Mutating an antibody against a bacterial DUF4911 protein

The target is a bacterial DUF4911 domain-containing protein, or one domain of it: MSPSHEKGTAFESSVIAIPPARIAEFKAIIESYDNLATLRTEDPRRHHLRLYFASDQKDTVNQLIESLRERFEIRRLL

The starting binder is an antibody Fv: VH: EVKLVESGGGLVQPGGSLKLSCATSGFTFRNHAMYWVRQNSEKRLEWVAFITKSGSSTFYADIVKGRFTISRDNAKNTLYLQMSRLKSEDTAMYYCTRVKFQITPDGKRFLPIEDWGQGTLVTVSA VL: DIQMTQTTSSLSASLGDRVTISCRASQDLLKWFNWYQQKPDGTVKLLIFYASSLKSGVPSRFSGSGSGTDYSLTISNLEQEDIATYFCQQSLSFPWTFGGGTKLEIL

Backbone model:
Amino acid sequence: MSPSHEKGTAFESSVIAIPPARIAEFKAIIESYDNLATLRTEDPRRHHLRLYFASDQKDTVNQLIESLRERFEIRRLL
Amino acid sequence: EVKLVESGGGLVQPGGSLKLSCATSGFTFRNHAMYWVRQNSEKRLEWVAFITKSGSSTFYADIVKGRFTISRDNAKNTLYLQMSRLKSEDTAMYYCTRVKFQITPDGKRFLPIEDWGQGTLVTVSA
Amino acid sequence: DIQMTQTTSSLSASLGDRVTISCRASQDLLKWFNWYQQKPDGTVKLLIFYASSLKSGVPSRFSGSGSGTDYSLTISNLEQEDIATYFCQQSLSFPWTFGGGTKLEIL
Repeated sequence: MSPSHEKGTAFESSVIAIPPARIAEFKAIIESYDNLATLRTEDPRRHHLRLYFASDQKDTVNQLIESLRERFEIRRLL
Repeated sequence: EVKLVESGGGLVQPGGSLKLSCATSGFTFRNHAMYWVRQNSEKRLEWVAFITKSGSSTFYADIVKGRFTISRDNAKNTLYLQMSRLKSEDTAMYYCTRVKFQITPDGKRFLPIEDWGQGTLVTVSA
Repeated sequence: DIQMTQTTSSLSASLGDRVTISCRASQDLLKWFNWYQQKPDGTVKLLIFYASSLKSGVPSRFSGSGSGTDYSLTISNLEQEDIATYFCQQSLSFPWTFGGGTKLEIL
């Protein structure tokens, strides 16, 4: 769950799966982008992650995920 | 301008310890991940350690794991490398480096090593 | 770990020449690949990231190409300041590994 900001900013999320061995590196890289998205564990047993972002950043976040997709073997789940 | 200035190198006997420092200026240090990279006597470049911008995660090359500790002080804009149980193969020039995202003209985002310091020499010799 | 191989350890050329430095990876890098220049005084600079993108401020006589496992750096119209050692690096996965370097000398 993303923290609510002071204004009525709408937020969305995506659920993804990444090989467990790459999650720490992926998190470090995502955290290096200018507060574009927040990553949370969705299901630790299945290594599902949830990525939260502002709705007006959706296209930018999708472009970011697509640029990393092959590198991190990302599978979109939701 | 971006400046990365390493210090703390020197001559040390096997089994000894050293702490390297990297004083930084010219950028917002707390916003950047950092690396230590070393260049050995054969001029090969070797990754040593990586630290995220907050310091929440660290990664080490296998050959230094358990002996070296990377850390940072974001209030002092300084990166550190604590080296223990030094071996002759640790003899190298140690570079402080900054990772920064670069964007291609077509908008793709990449994470190269953007800036390198001048290096500090560590010599491990009996 | 991903192995990075620069089979040419040193290269001699004349001013004005066009030179190409090659680098091969042990697996497909998906262009997560960079070139660095180390001057004789030891200073290191990023030249090219993502196989072919020039870092800001790097002269346009430098170019990078390649994909998969095979990458190259081309220097056109060689100048005296290009005396350096050139290192390739993969940034596909940790540990980010380097090639052995290619030393360029001007005749």

The site is mostly helical. One stretch of the target runs from Arg22 to Ser32 and leads into a loop carrying Tyr33 and Asp34, while another runs from Thr60 to Arg71. Numbering is sequential along each chain, rather than by an antibody scheme. Antibody residues are marked heavy or light, and all others belong to the target.

Every structure here is a prediction, and every verdict on binding is computed from those structures rather than measured. Each candidate is compared with the template, the best design up to that point.

What does light S93F do in CDR-L3? Predicted affinity decreases. Light Ser93 only grazes Arg22 and Glu25, and the phenylalanine version yields no reliable pose. A bulky, nonpolar ring may fit poorly beside these charged residues.

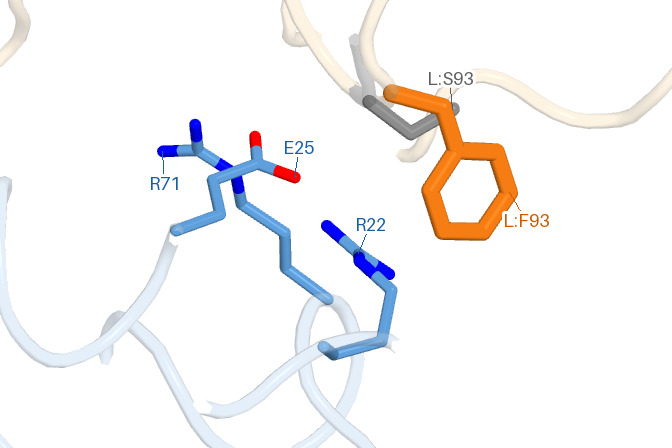
Light S93F overlaid on the template's pose near Arg22, Glu25 and Arg71, with the old side chain gray, the new one orange and target residues blue. In every panel, a dashed line is a polar contact in that particular model; the text follows the consensus of the predictions, so the two can differ.

How does heavy F50K fare in CDR-H2? It scores far below the template. Heavy Phe50 has only a glancing contact with Ala28, too little to explain the drop, and the candidate cannot be placed with confidence. The ring may support the surrounding loops in a way a charged lysine cannot.

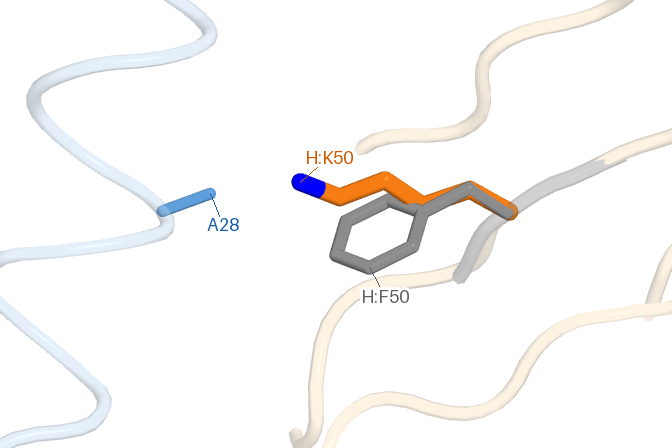
Heavy F50K overlaid on the template's pose near Ala28.

What about light L30P in CDR-L1? The modelled interaction gets weaker. Light Leu30 rests against Glu70, while the proline version has no dependable pose. Proline has less reach and restricts the backbone, and either could matter.

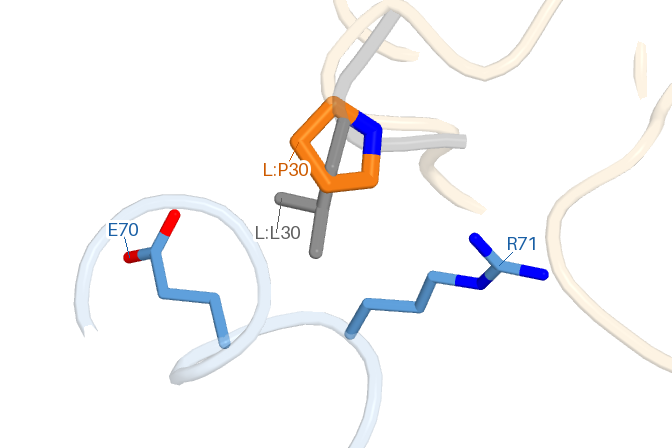
Light L30P overlaid on the template's pose near Glu70 and Arg71.

What happens when heavy T52D and K53L, in CDR-H2, join light S93Y? The result is a much poorer predicted binder. In the template, heavy Thr52 lies against Ala28, heavy Lys53 hydrogen-bonds to the backbone of Glu31, and light Ser93 skims Arg22 and Glu25. The new binding geometry is uncertain. An aspartate near Glu31 could be repelled, but the three effects cannot be separated.

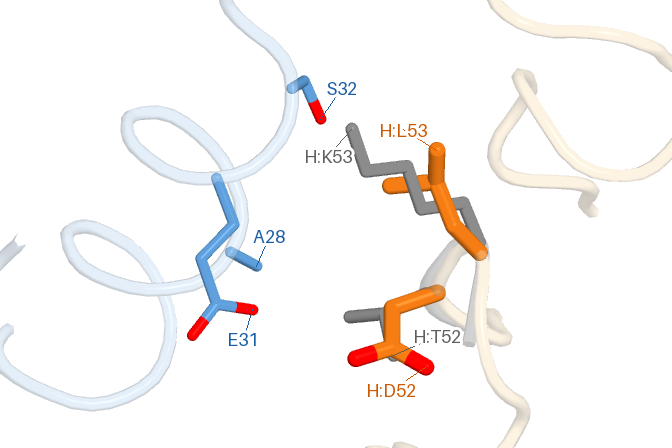
Heavy T52D and K53L overlaid on the template's pose near Ala28, Glu31 and Ser32.

Where does heavy F101G, in CDR-H3, leave things? It is predicted to diminish binding. Heavy Phe101 leans on Tyr33, and glycine has no side chain to offer. No trustworthy pose emerges, but losing that aromatic pairing is a plausible cause.

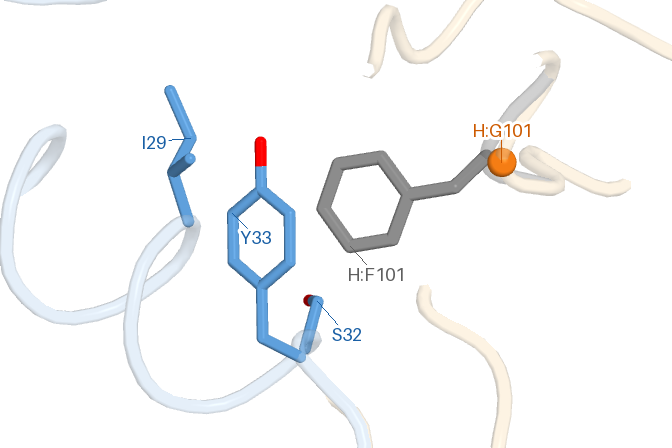
Heavy F101G overlaid on the template's pose near Ile29, Ser32 and Tyr33.

And heavy R109M, further along that loop? Predicted affinity increases, and this candidate becomes the template. The arginine packed against Tyr33 alone. Methionine nestles against Tyr33, Gln63 and Leu64, and its backbone hydrogen-bonds to Tyr33 and Ser67. Heavy Thr52 and Ser54 also gain hydrogen bonds to Glu31. A flexible, uncharged side chain seems to suit this partly hydrophobic patch between the target's two stretches.

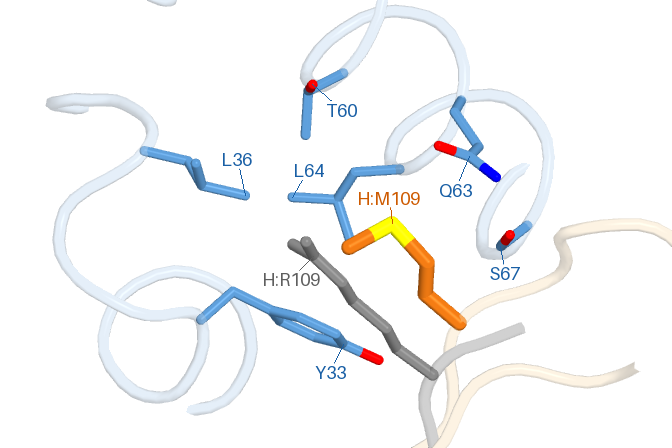
Heavy R109M among Tyr33, Leu36, Thr60, Gln63, Leu64 and Ser67.

What comes of light W96R in CDR-L3? It scores below the template. Light Trp96 brushes Glu25, Ile29 and Arg71, so an arginine would face both an opposite and a like charge. With no convincing pose, it is unclear which matters more.

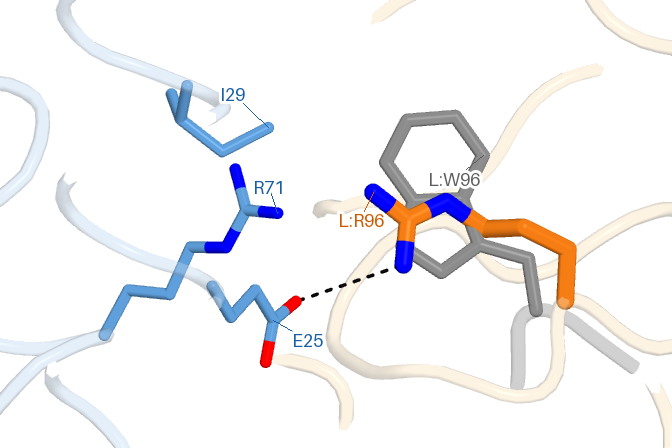
Light W96R overlaid on the template's pose near Glu25, Ile29 and Arg71.

What if light W96R comes with its neighbor light L92F and with heavy T58I in CDR-H2? The modelled interaction gets stronger, and all three are carried forward. Light Arg96 now forms a salt bridge with Glu25, though it sits close to the positive Arg71. Light Phe92 keeps the leucine's backbone hydrogen bonds to Arg22 and Arg71 and its packing against Arg71. Heavy position 58 makes no lasting target contact in either form, while heavy Ser57 newly meets Ala28. The arginine's effect apparently depends on its company, and no single mutation can take the credit.

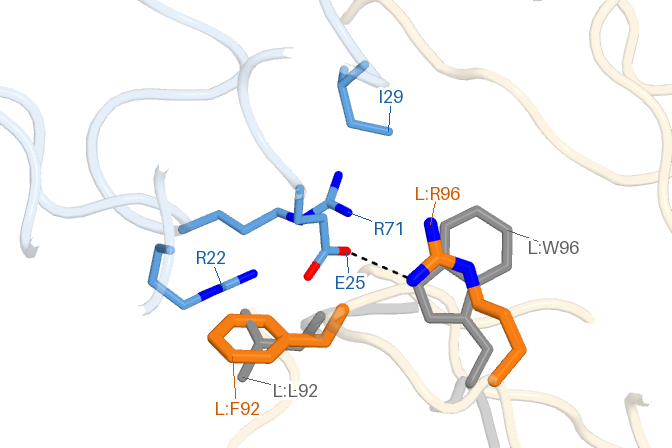
Light L92F and W96R beside Arg22, Glu25, Ile29 and Arg71.

How does heavy K108I play out in CDR-H3? It is predicted to boost binding and joins the template. Lysine and isoleucine both rest on Ser67, but heavy Met109 now also reaches Thr60. The branched, nonpolar side chain may help the loop settle against the helix.

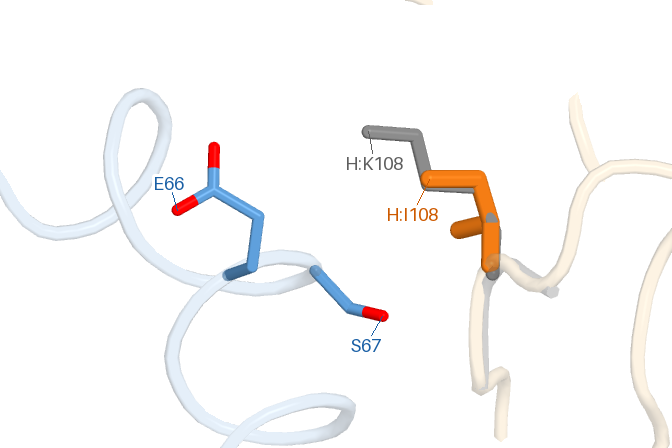
Heavy K108I beside Glu66 and Ser67.

What follows from light S91D in CDR-L3? The candidate is a better predicted binder and takes over as template. Both residues hydrogen-bond to Arg71 through their backbone, and heavy Met109 loses its contact with Thr60, so the contacts do not explain the gain. A negative charge might offset the nearby arginines, although it forms no salt bridge with the target.

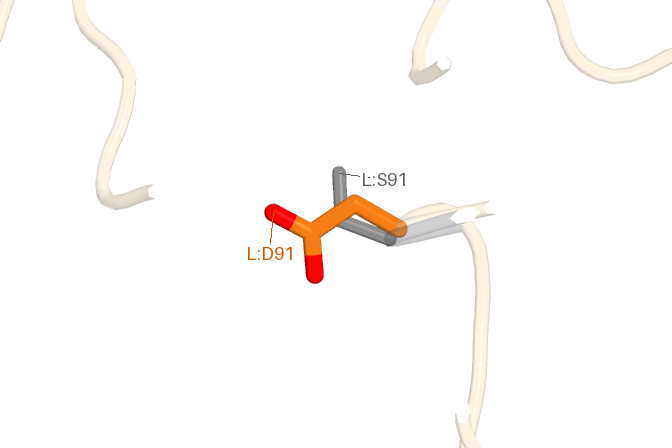
Light S91D, with no target residue close enough to be drawn.

Does heavy S56G, in CDR-H2, change anything? Predicted affinity stays about level, and the template is kept. The serine hydrogen-bonds to Glu31, whereas glycine only skims Lys27 and Glu31. That particular bond appears dispensable.

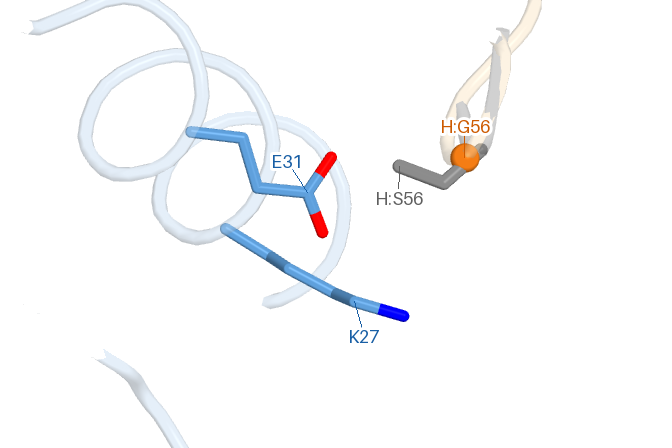
Heavy S56G beside Lys27 and Glu31.

What about exchanging aromatics in CDR-L1 with light W32Y? The modelled interaction gets much weaker. Tryptophan covers Leu68 and Arg71. Tyrosine keeps Arg71 and hydrogen-bonds to the backbone of Ser67, but gives up Leu68. Light Leu30 picks up Arg71, while heavy Met109 loses its backbone bond to Ser67. The new contacts seem a poor trade for the larger ring's hydrophobic coverage.

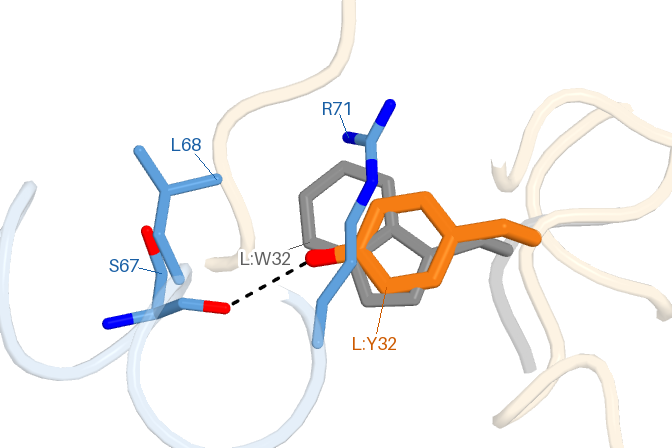
Light W32Y beside Ser67, Leu68 and Arg71.

What happens on restoring three starting residues with heavy I108K, heavy M109R and light R96W? Predicted affinity decreases. Heavy Lys108 only brushes Ser67, light Trp96 gives up the Glu25 salt bridge, and heavy Gly107 loses a backbone bond to Gln63. Heavy Arg109 retains much of the methionine's contact and hydrogen-bonds to Gln63, so arginine can fit here. The result agrees with the earlier gains without showing which reversal costs most.

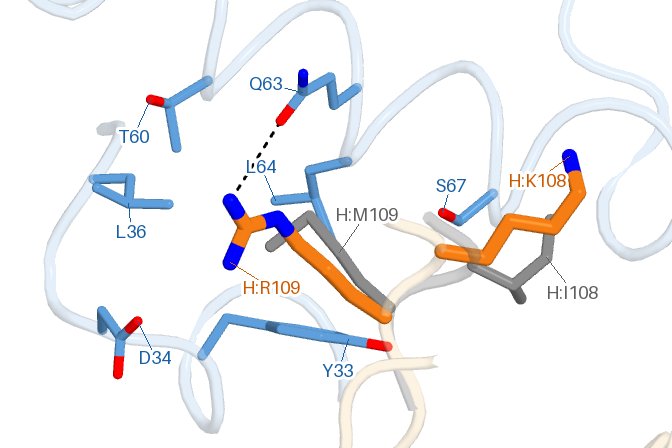
Heavy M109R and I108K near Tyr33, Asp34, Thr60, Gln63, Leu64 and Ser67.

How do heavy F101Q and light S93G fare together? The pair scores below the template. Heavy Gln101 still lies against Tyr33 and adds a hydrogen bond to the backbone of Asp34. Light Gly93 stays as marginal a contact as the serine, but light Phe94 loses its backbone bond to Glu25. Either the missing ring or a looser CDR-L3 could be responsible.

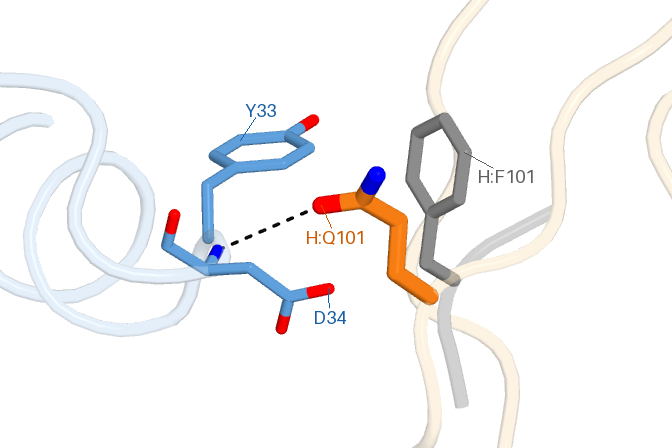
Heavy F101Q beside Tyr33 and Asp34.

What do heavy N31S in CDR-H1 and heavy K53P in CDR-H2 bring? The modelled interaction gets stronger, and both are kept. The asparagine only grazed Ser32 and Asp34, whereas heavy Ser31 sits against Asp34 and hydrogen-bonds to it. Heavy Lys53, by now bonded to the backbone of Tyr33, gives way to a proline that packs against Ser32. Compact residues may fit this end of the helix more closely, though their separate contributions are unknown.

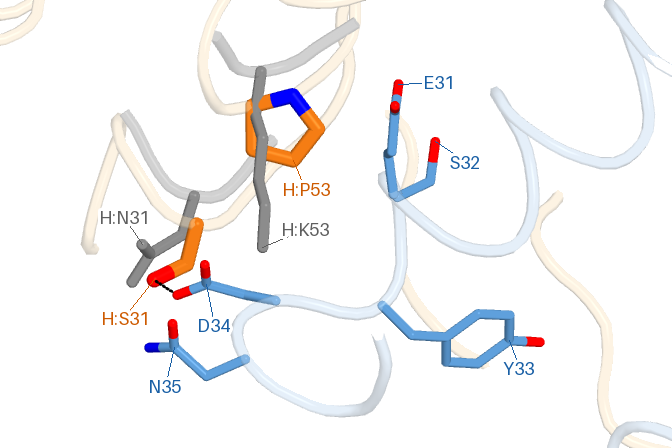
Heavy N31S and K53P beside Glu31, Ser32, Tyr33, Asp34 and Asn35.

That candidate is the best overall, a far better predicted binder than the start, with a confidently modelled interface. It carries heavy N31S, K53P, T58I, K108I and R109M, plus light S91D, L92F and W96R.

Its sequence is: VH: EVKLVESGGGLVQPGGSLKLSCATSGFTFRSHAMYWVRQNSEKRLEWVAFITPSGSSIFYADIVKGRFTISRDNAKNTLYLQMSRLKSEDTAMYYCTRVKFQITPDGIMFLPIEDWGQGTLVTVSA VL: DIQMTQTTSSLSASLGDRVTISCRASQDLLKWFNWYQQKPDGTVKLLIFYASSLKSGVPSRFSGSGSGTDYSLTISNLEQEDIATYFCQQDFSFPRTFGGGTKLEIL

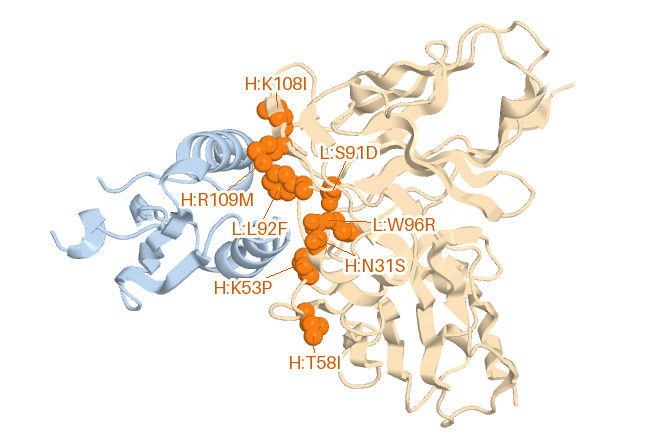
The final complex, with the target pale blue, the binder pale orange and side chains that differ from the start shown as orange spheres.

So what does this target want? The predictions favor nonpolar side chains around Tyr33 and the Thr60 to Leu68 stretch: phenylalanine at heavy 101, isoleucine at heavy 108, methionine at heavy 109 and especially tryptophan at light 32. Light Leu30 covers Glu70, and heavy Phe59 covers Ala24 and Ala28.

The charged parts of the site take polar partners in the models. Heavy Ser31 meets Asp34, and CDR-H2 serines meet Glu31, with heavy Thr52 and Pro53 packed alongside. CDR-L3 holds Arg22, Glu25 and Arg71 largely through its backbone, with aspartate favored at light 91. Light Arg96 pairs with Glu25, but its introduction is favored only together with light Phe92 and heavy Ile58.

The predictions argue against lysine at heavy 50, glycine at heavy 101, proline at light 30, tyrosine at light 32 and a bulky ring at light 93. They also caution against giving up a large aromatic side chain just to gain a hydrogen bond.